Scientist: A loop glutamate stands out at this site, its charged side chain flanked by a proline and a leucine. The target is a putative restriction endonuclease domain-containing protein from Streptosporangiaceae, possibly just one domain of it, and the binder is a nanobody, numbered sequentially along its chain.

Target: MTVKKTPVRIERPAAHVIRTVLPGRPPFTVADLLRFPDDGNRYELFEGSLLVSPPPTPVHQLVVMRLVRLLEEAGGPELAPLPRINLHVGTADFLVPDVAVVPGVLAAGAEAAFAPRDVVLAVEVVSPHTRRRDRVMKPSAYADARIPFYWRVEPAEGPAVYVHELDGEGYRLVRRCEAGQVATVTAPFRASFDPAVLARPPA

Starting nanobody: QVQLQESGGGLVQPGGSLRLSCAASGDISNFIVMGWYRQSPGKQRELVATILRTGNAEHVYSVKGRFTISRENAKNAWYLQMNSLKPEDTGVYYCHALPRRSPSSWGQGTQVTVSS

Folding the sequences together gives this model.
Amino acid sequence: MTVKKTPVRIERPAAHVIRTVLPGRPPFTVADLLRFPDDGNRYELFEGSLLVSPPPTPVHQLVVMRLVRLLEEAGGPELAPLPRINLHVGTADFLVPDVAVVPGVLAAGAEAAFAPRDVVLAVEVVSPHTRRRDRVMKPSAYADARIPFYWRVEPAEGPAVYVHELDGEGYRLVRRCEAGQVATVTAPFRASFDPAVLARPPA
Amino acid sequence: QVQLQESGGGLVQPGGSLRLSCAASGDISNFIVMGWYRQSPGKQRELVATILRTGNAEHVYSVKGRFTISRENAKNAWYLQMNSLKPEDTGVYYCHALPRRSPSSWGQGTQVTVSS
Repeated sequence: MTVKKTPVRIERPAAHVIRTVLPGRPPFTVADLLRFPDDGNRYELFEGSLLVSPPPTPVHQLVVMRLVRLLEEAGGPELAPLPRINLHVGTADFLVPDVAVVPGVLAAGAEAAFAPRDVVLAVEVVSPHTRRRDRVMKPSAYADARIPFYWRVEPAEGPAVYVHELDGEGYRLVRRCEAGQVATVTAPFRASFDPAVLARPPA
Repeated sequence: QVQLQESGGGLVQPGGSLRLSCAASGDISNFIVMGWYRQSPGKQRELVATILRTGNAEHVYSVKGRFTISRENAKNAWYLQMNSLKPEDTGVYYCHALPRRSPSSWGQGTQVTVSS
């Protein structure tokens, strides 16, 4: 007996007709944010201002997954690259880097927020709606939090990876790594890669 | 490649203490992370504790409160103070480091035995 497969009708999500009421009021605190619904959106706080981001696209997710693999291969066994960790910077400051490298001991049971002192590297993968956040705002916040290394990945540049190191009060650009050739960097640690691997088309 | 050497292992009774040392052949002030692992008989090597360049230290749950990782940049060394030792802490303890500019390195291991 052969079971016929018919195309599944695409259902419109009911969520787009539902009004969401967020607890608290501006300026928001992390305590307010922790009471927000688990609705698939990414909620971040910068100085009490709420930033809301939609779920990532499949392309963005592939870049993130490939970054995690790259960093896992390059780093030591003590470190864990994790996608989209909750970074508790302060009472009114809460960020979600696309990837963060943290001690592996914290990854074993981590559903809790991480402190900046736990973060070796923060990585942002730029999308059209996050360009100013990833190029300006989030690096400034990470540097203020004394996170020692920051990478910015620009998928639209072939891709390109901008490698930064904390220097004084802000980040210094160490290298722009271009697709099409292997680059070797040491920020945070030795990593050799061709940025093209991050955005190569699916098979 | 940085050379690492563990010392301080030995035989100790339950409830006792040991202090392990890892000496590095070079300057550790810019190592990204330094760590301790252990391998119990018949088991895989497991991470025990880490200390970052910034001095931030973290320990696995099973040793939290009993073990303390620390470092001493002036001596190019880091340590694992092990208190309230239990028989399940028995194993070979390894240090490991990830320098910024060179490949990561393992020590040779030091035996810790906790038995009556």

How does each mutation fare against the parent sequence, meaning the best design up to that point?

Colleague: All structures and binding outcomes here are computational estimates, and none has been measured. That glutamate is the target's Glu78, and several nanobody side chains surround it in the starting model.

Scientist: What does I32Y do, in the nanobody's CDR1?

Colleague: It is predicted to weaken binding greatly. Ile32 rests against the target's Phe149, Pro188 and Phe189, a nonpolar patch that suits a branched hydrocarbon. Tyrosine may be too bulky there, but the variant has no reliable modelled pose, so that is a guess.

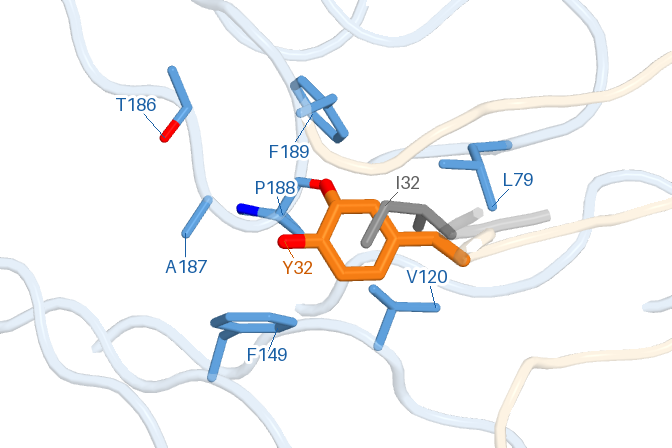
I32Y near the target's Phe149, Pro188 and Phe189, with the old side chain in gray, the new one in orange and target residues in blue. Throughout, dashed lines are the polar contacts of just the one model drawn; the discussion ignores those that don't recur across predictions.

Scientist: And E58N, in CDR2?

Colleague: That is expected to enhance affinity substantially. Glu58 lies against the target's Val105 and Leu106, but it also brings a negative charge close to the target's Asp118. Asn58 keeps the packing and hydrogen-bonds to Asp118. Trading repulsion for a hydrogen bond probably explains the gain, even though the nanobody's Ile32 loses touch with Phe189. This variant becomes the parent sequence.

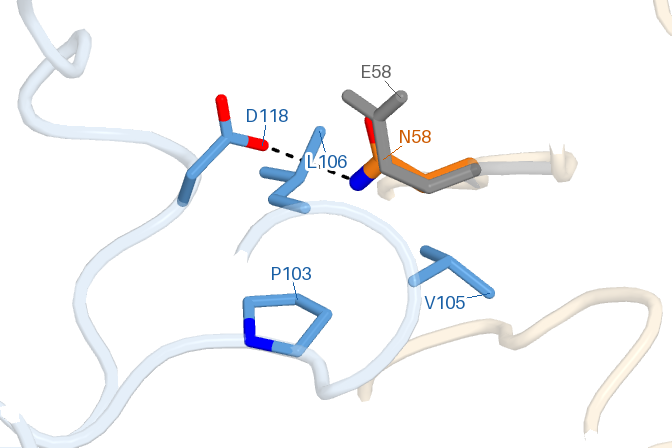
E58N beside the target's Val105, Leu106 and Asp118.

Scientist: V33I adds a single carbon in CDR1. What follows?

Colleague: The variant is a poorer predicted binder. Val33 sits on the target's Glu78 and Leu79, and isoleucine reaches Pro103 as well. However, the nanobody's Leu47 comes off Glu78 and its Leu98 comes off Gly76. The extra bulk seems to cost the neighbors more than it contributes, so valine stays.

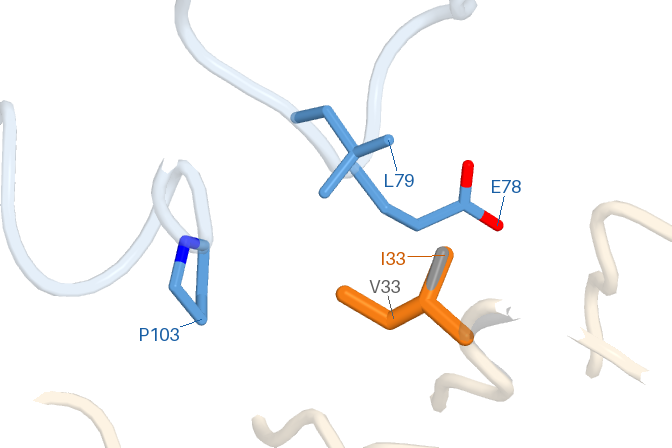
V33I with the target's Glu78, Leu79 and Pro103.

Scientist: How about L52V, in CDR2?

Colleague: By the model, it is far less likely to bind. Leu52 fits against the target's Pro103 and Val120, both nonpolar strand residues. The shorter valine may not fill that space as well, though its pose is too uncertain to say.

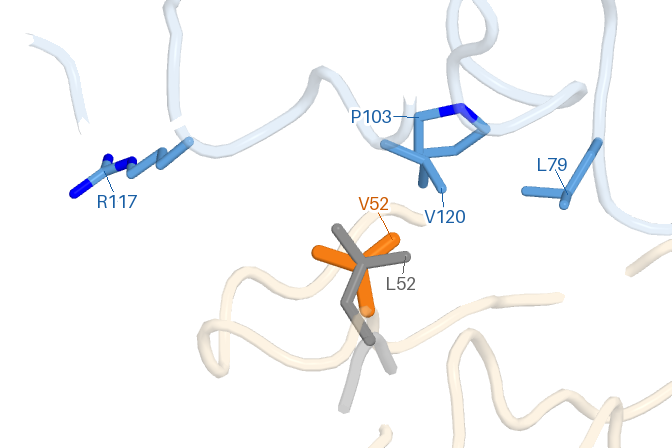
L52V near the target's Pro103 and Val120.

Scientist: What if N30D in CDR1 and R53S in CDR2 come together?

Colleague: The pair is predicted to strengthen binding, and both mutations enter the parent sequence. Neither position touches the target consistently, before or after, so contacts don't explain it. Both make the nanobody's net charge more negative, which might matter, but their contributions can't be separated.

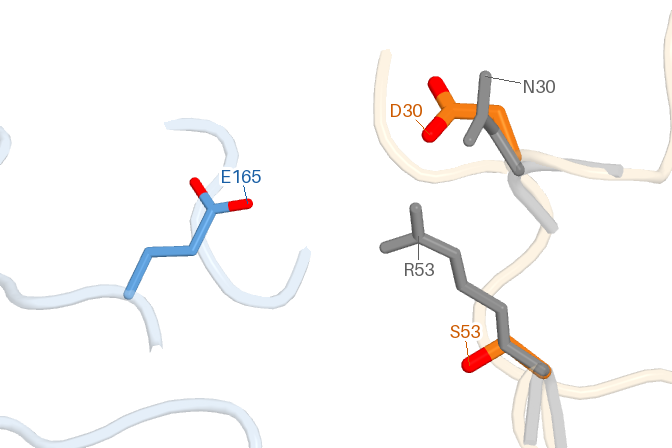
N30D and R53S, shown with the target's Glu165.

Scientist: What happens with V33L?

Colleague: Expected affinity drops sharply. Leucine meets the target's Glu78 and Leu79 just as valine does. Yet the nanobody's Tyr37 loses its packing on Pro77 and its hydrogen bond to the Glu78 backbone, while its Thr50 separates from Glu78. As with isoleucine, a larger side chain appears to unsettle the residues around this loop.

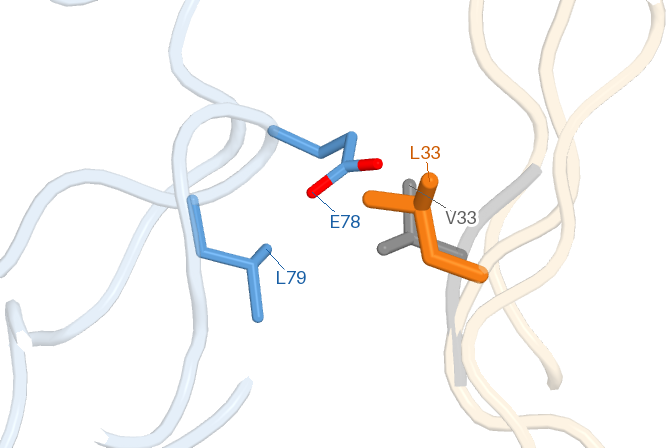
V33L against the target's Glu78 and Leu79.

Scientist: And T50A, in CDR2?

Colleague: It makes a much poorer predicted binder. Alanine still touches the target's Glu78, as threonine does, but contacts disappear nearby. The nanobody's Leu47 leaves Gly104, its Asn56 loses the hydrogen bond to the Arg117 backbone, and its Asn58 loses the one to Asp118. Threonine may help position this stretch of the nanobody.

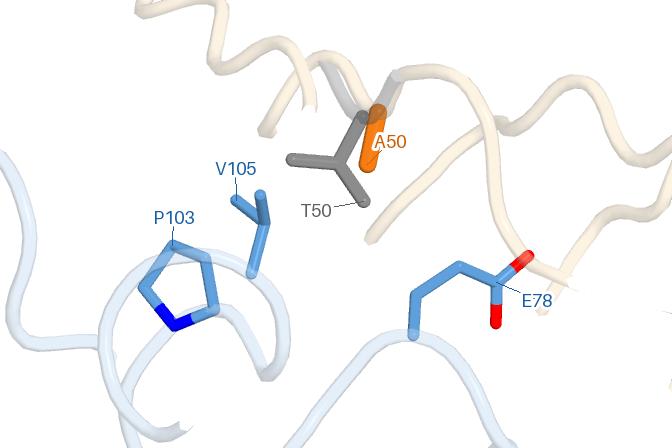
T50A with the target's Glu78, Pro103 and Val105.

Scientist: Valine has roughly threonine's shape. How does T50V do?

Colleague: It is predicted to weaken binding, though less severely than alanine. Val50 keeps the contact with the target's Glu78 and adds Pro103. Still, the Leu47 contact with Gly104 and the Asn56 bond to Arg117 go again, along with a hydrogen bond from the nanobody's Ala97 backbone to Glu78. The two variants suggest that threonine's shape and hydroxyl both count, and it stays.

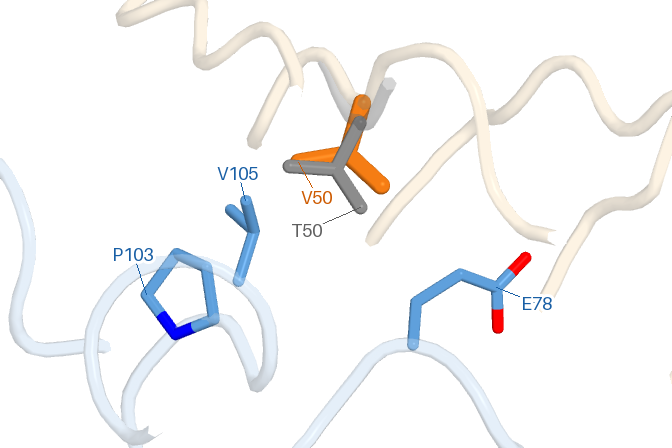
T50V with the target's Glu78, Pro103 and Val105.

Scientist: What about an aromatic ring, with L52F?

Colleague: A large loss of affinity is expected. The model cannot place this variant with confidence, so nothing firm can be said about its contacts. Since smaller and larger nonpolar replacements both fare badly, the surface at the target's Pro103 and Val120 probably selects for leucine's size and shape.

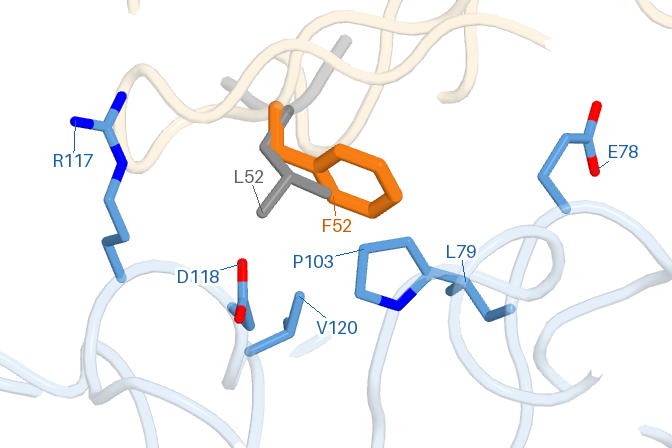
L52F near the target's Pro103, Arg117 and Val120.

Scientist: Take G35T in CDR1 together with R101G in CDR3.

Colleague: That variant is less likely to bind, by the model, and neither mutation is kept. Position 35 only grazes the target's Glu78 either way. Arg101 leans on the target's Thr186, whereas glycine merely brushes Thr186 and Arg190. The nanobody's Tyr37 also loses packing on Pro77 and Glu78, and its Thr50 on Glu78. Added bulk at 35, a more flexible CDR3, or both could be responsible.

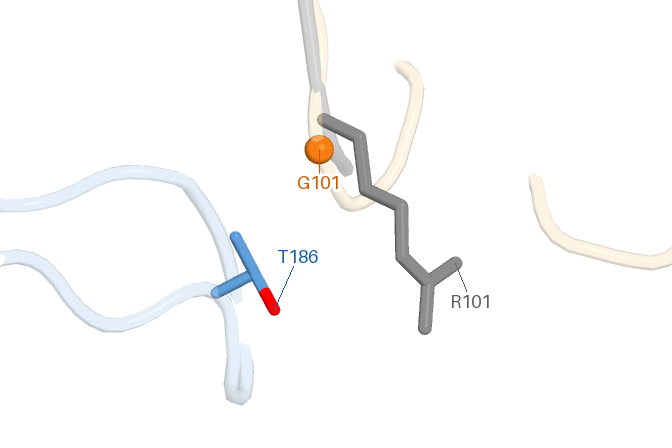
R101G beside the target's Thr186.

Scientist: What does R100Y do, also in CDR3?

Colleague: Predicted binding becomes much weaker. Arg100 lies along the target's Phe149 and Thr186, forms a salt bridge with Glu165, and hydrogen-bonds to the backbones of Thr186 and Arg190. Tyrosine packs on Phe149 and Ala187 and hydrogen-bonds to Glu165, but lacks the charge and loses those backbone bonds.

The nanobody's Arg101 takes over the salt bridge, at the price of approaching the target's positive Arg172. Farther off, its Thr50 and Ala97 disengage from Glu78, and its Asn58 bond to Asp118 breaks. Arginine's long, charged side chain seems to anchor CDR3.

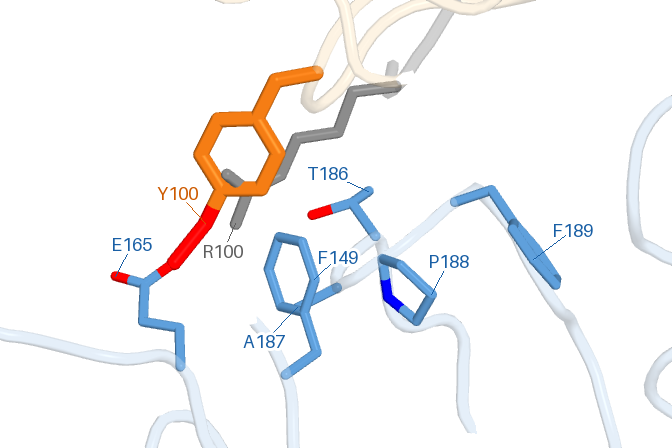
R100Y among the target's Phe149, Glu165, Thr186 and Ala187.

Scientist: Back in CDR2, what comes of N58F?

Colleague: It is expected to reduce affinity considerably. Phenylalanine touches more of the target, adding Pro103 and Asp118 to Val105 and Leu106, but its ring cannot replace asparagine's hydrogen bond to Asp118. The nanobody's Leu47 also leaves Gly104 and Val105, and its Ala97 bond to Glu78 is lost. The ring likely crowds its neighbor while leaving a carboxylate poorly satisfied.

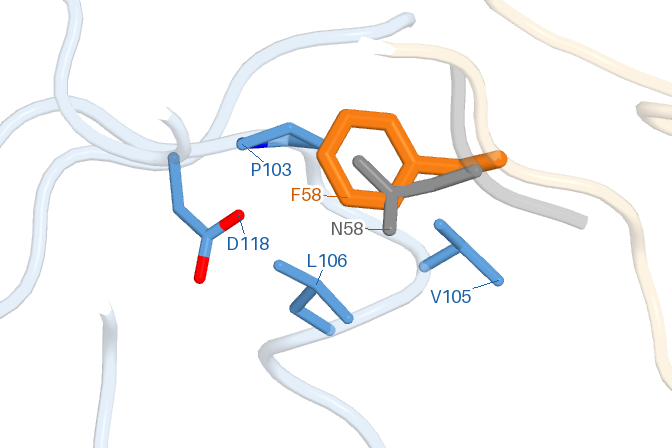
N58F with the target's Pro103, Val105, Leu106 and Asp118.

Scientist: And L98Y, in CDR3?

Colleague: The model makes binding far less likely. Leu98 spans the target's Gly75, Gly76 and Phe189. Tyrosine keeps the glycines, touches Glu78 and hydrogen-bonds to the Gly76 backbone, but gives up Phe189. The nanobody's His96 loses Pro77, and the hydrogen bonds from Ala97 to Glu78 and from Arg100 to Thr186 vanish. Fitting the ring apparently shifts CDR3, so leucine stays.

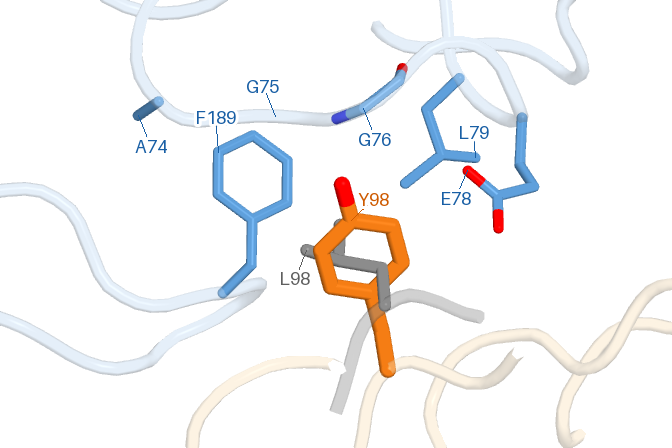
L98Y near the target's Gly75, Gly76, Glu78 and Phe189.

Scientist: How does H96T fare, at the base of CDR3?

Colleague: It gives a better predicted binder and becomes the parent sequence. His96 packs on the target's Pro77 and Glu78 and hydrogen-bonds to Glu78. Threonine gives up Pro77 but keeps both interactions with Glu78, and the nanobody's Ser104 now bonds to that glutamate too. The nanobody's Tyr37 moves its hydrogen bond from the backbone of Glu78 to that of Pro77, and both Tyr37 and Thr50 stop packing on Glu78. The smaller side chain may let hydroxyl groups gather more favorably around the carboxylate.

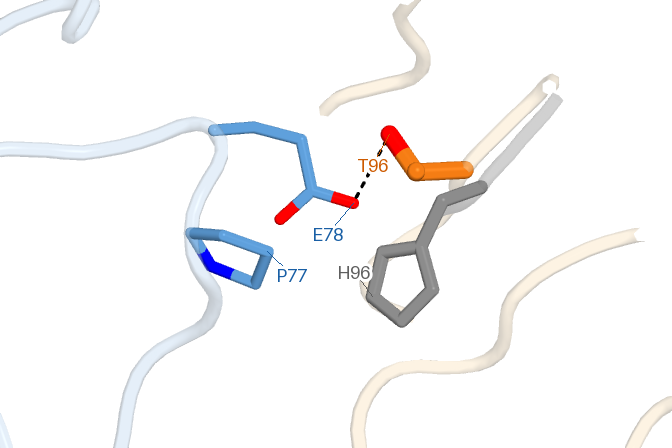
H96T beside the target's Pro77 and Glu78.

Scientist: What about N58D?

Colleague: It is predicted to weaken binding markedly, so asparagine stays. Aspartate is almost the same shape, yet it retains only the contact with the target's Leu106, losing Val105 and the hydrogen bond to Asp118. It lacks the amide donor and, like the original glutamate, carries a negative charge that Asp118 probably repels.

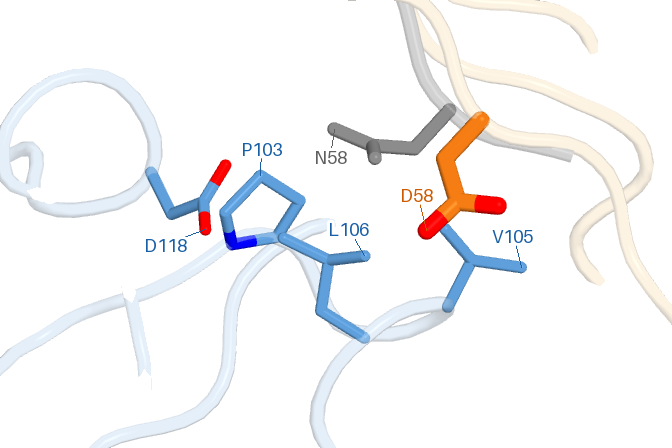
N58D with the target's Val105, Leu106 and Asp118.

Scientist: Which design comes out best overall?

Colleague: The one carrying N30D, R53S, E58N and H96T. It is a far better predicted binder than the starting nanobody, and its interface is modelled with confidence.

Final nanobody: QVQLQESGGGLVQPGGSLRLSCAASGDISDFIVMGWYRQSPGKQRELVATILSTGNANHVYSVKGRFTISRENAKNAWYLQMNSLKPEDTGVYYCTALPRRSPSSWGQGTQVTVSS

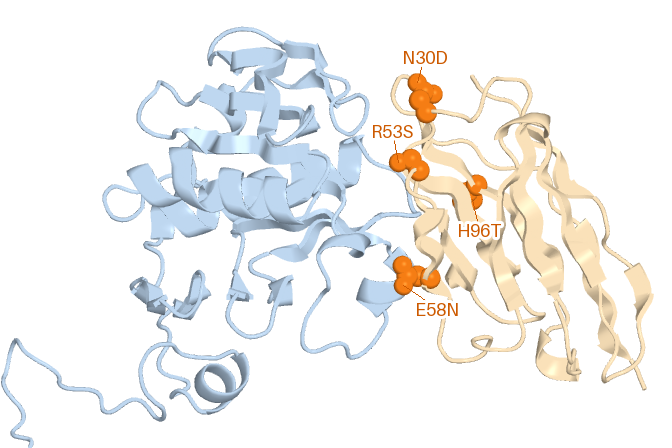
The whole final complex, with the target in pale blue, the nanobody in pale orange and side chains that differ from the start as orange spheres.

Scientist: So what does this target want from a binder?

Colleague: The predictions favor well-placed hydrogen-bond donors at its acidic residues. The target's Glu78 takes the nanobody's Thr96, Ser104 and Ala97 backbone, while framework Tyr37 and Trp106 hold the adjacent Pro77. The target's Asp118 takes the neutral amides of Asn56 and Asn58, and its Glu165 pairs with the positive Arg100.

Around those, the predictions favor closely fitted aliphatic side chains on the nanobody: Ile32 at Pro188, Val33 at Glu78 and Leu79, Leu52 at Pro103 and Val120, and Leu98 at the glycines and Phe189. The nanobody's Leu47, Thr50 and Val60 cover the target's Val105, with threonine preferred at 50 over alanine or valine. Asp30 and Ser53 are favored as a pair, for reasons that remain unclear.

They argue against negative charge facing Asp118, extra bulk at 33, a shorter side chain at 52, and the aromatic replacements at 32, 52, 58, 98 and 100. On this surface, a side chain that touches more of the target can still be a poorer predicted choice when it costs its neighbors their contacts.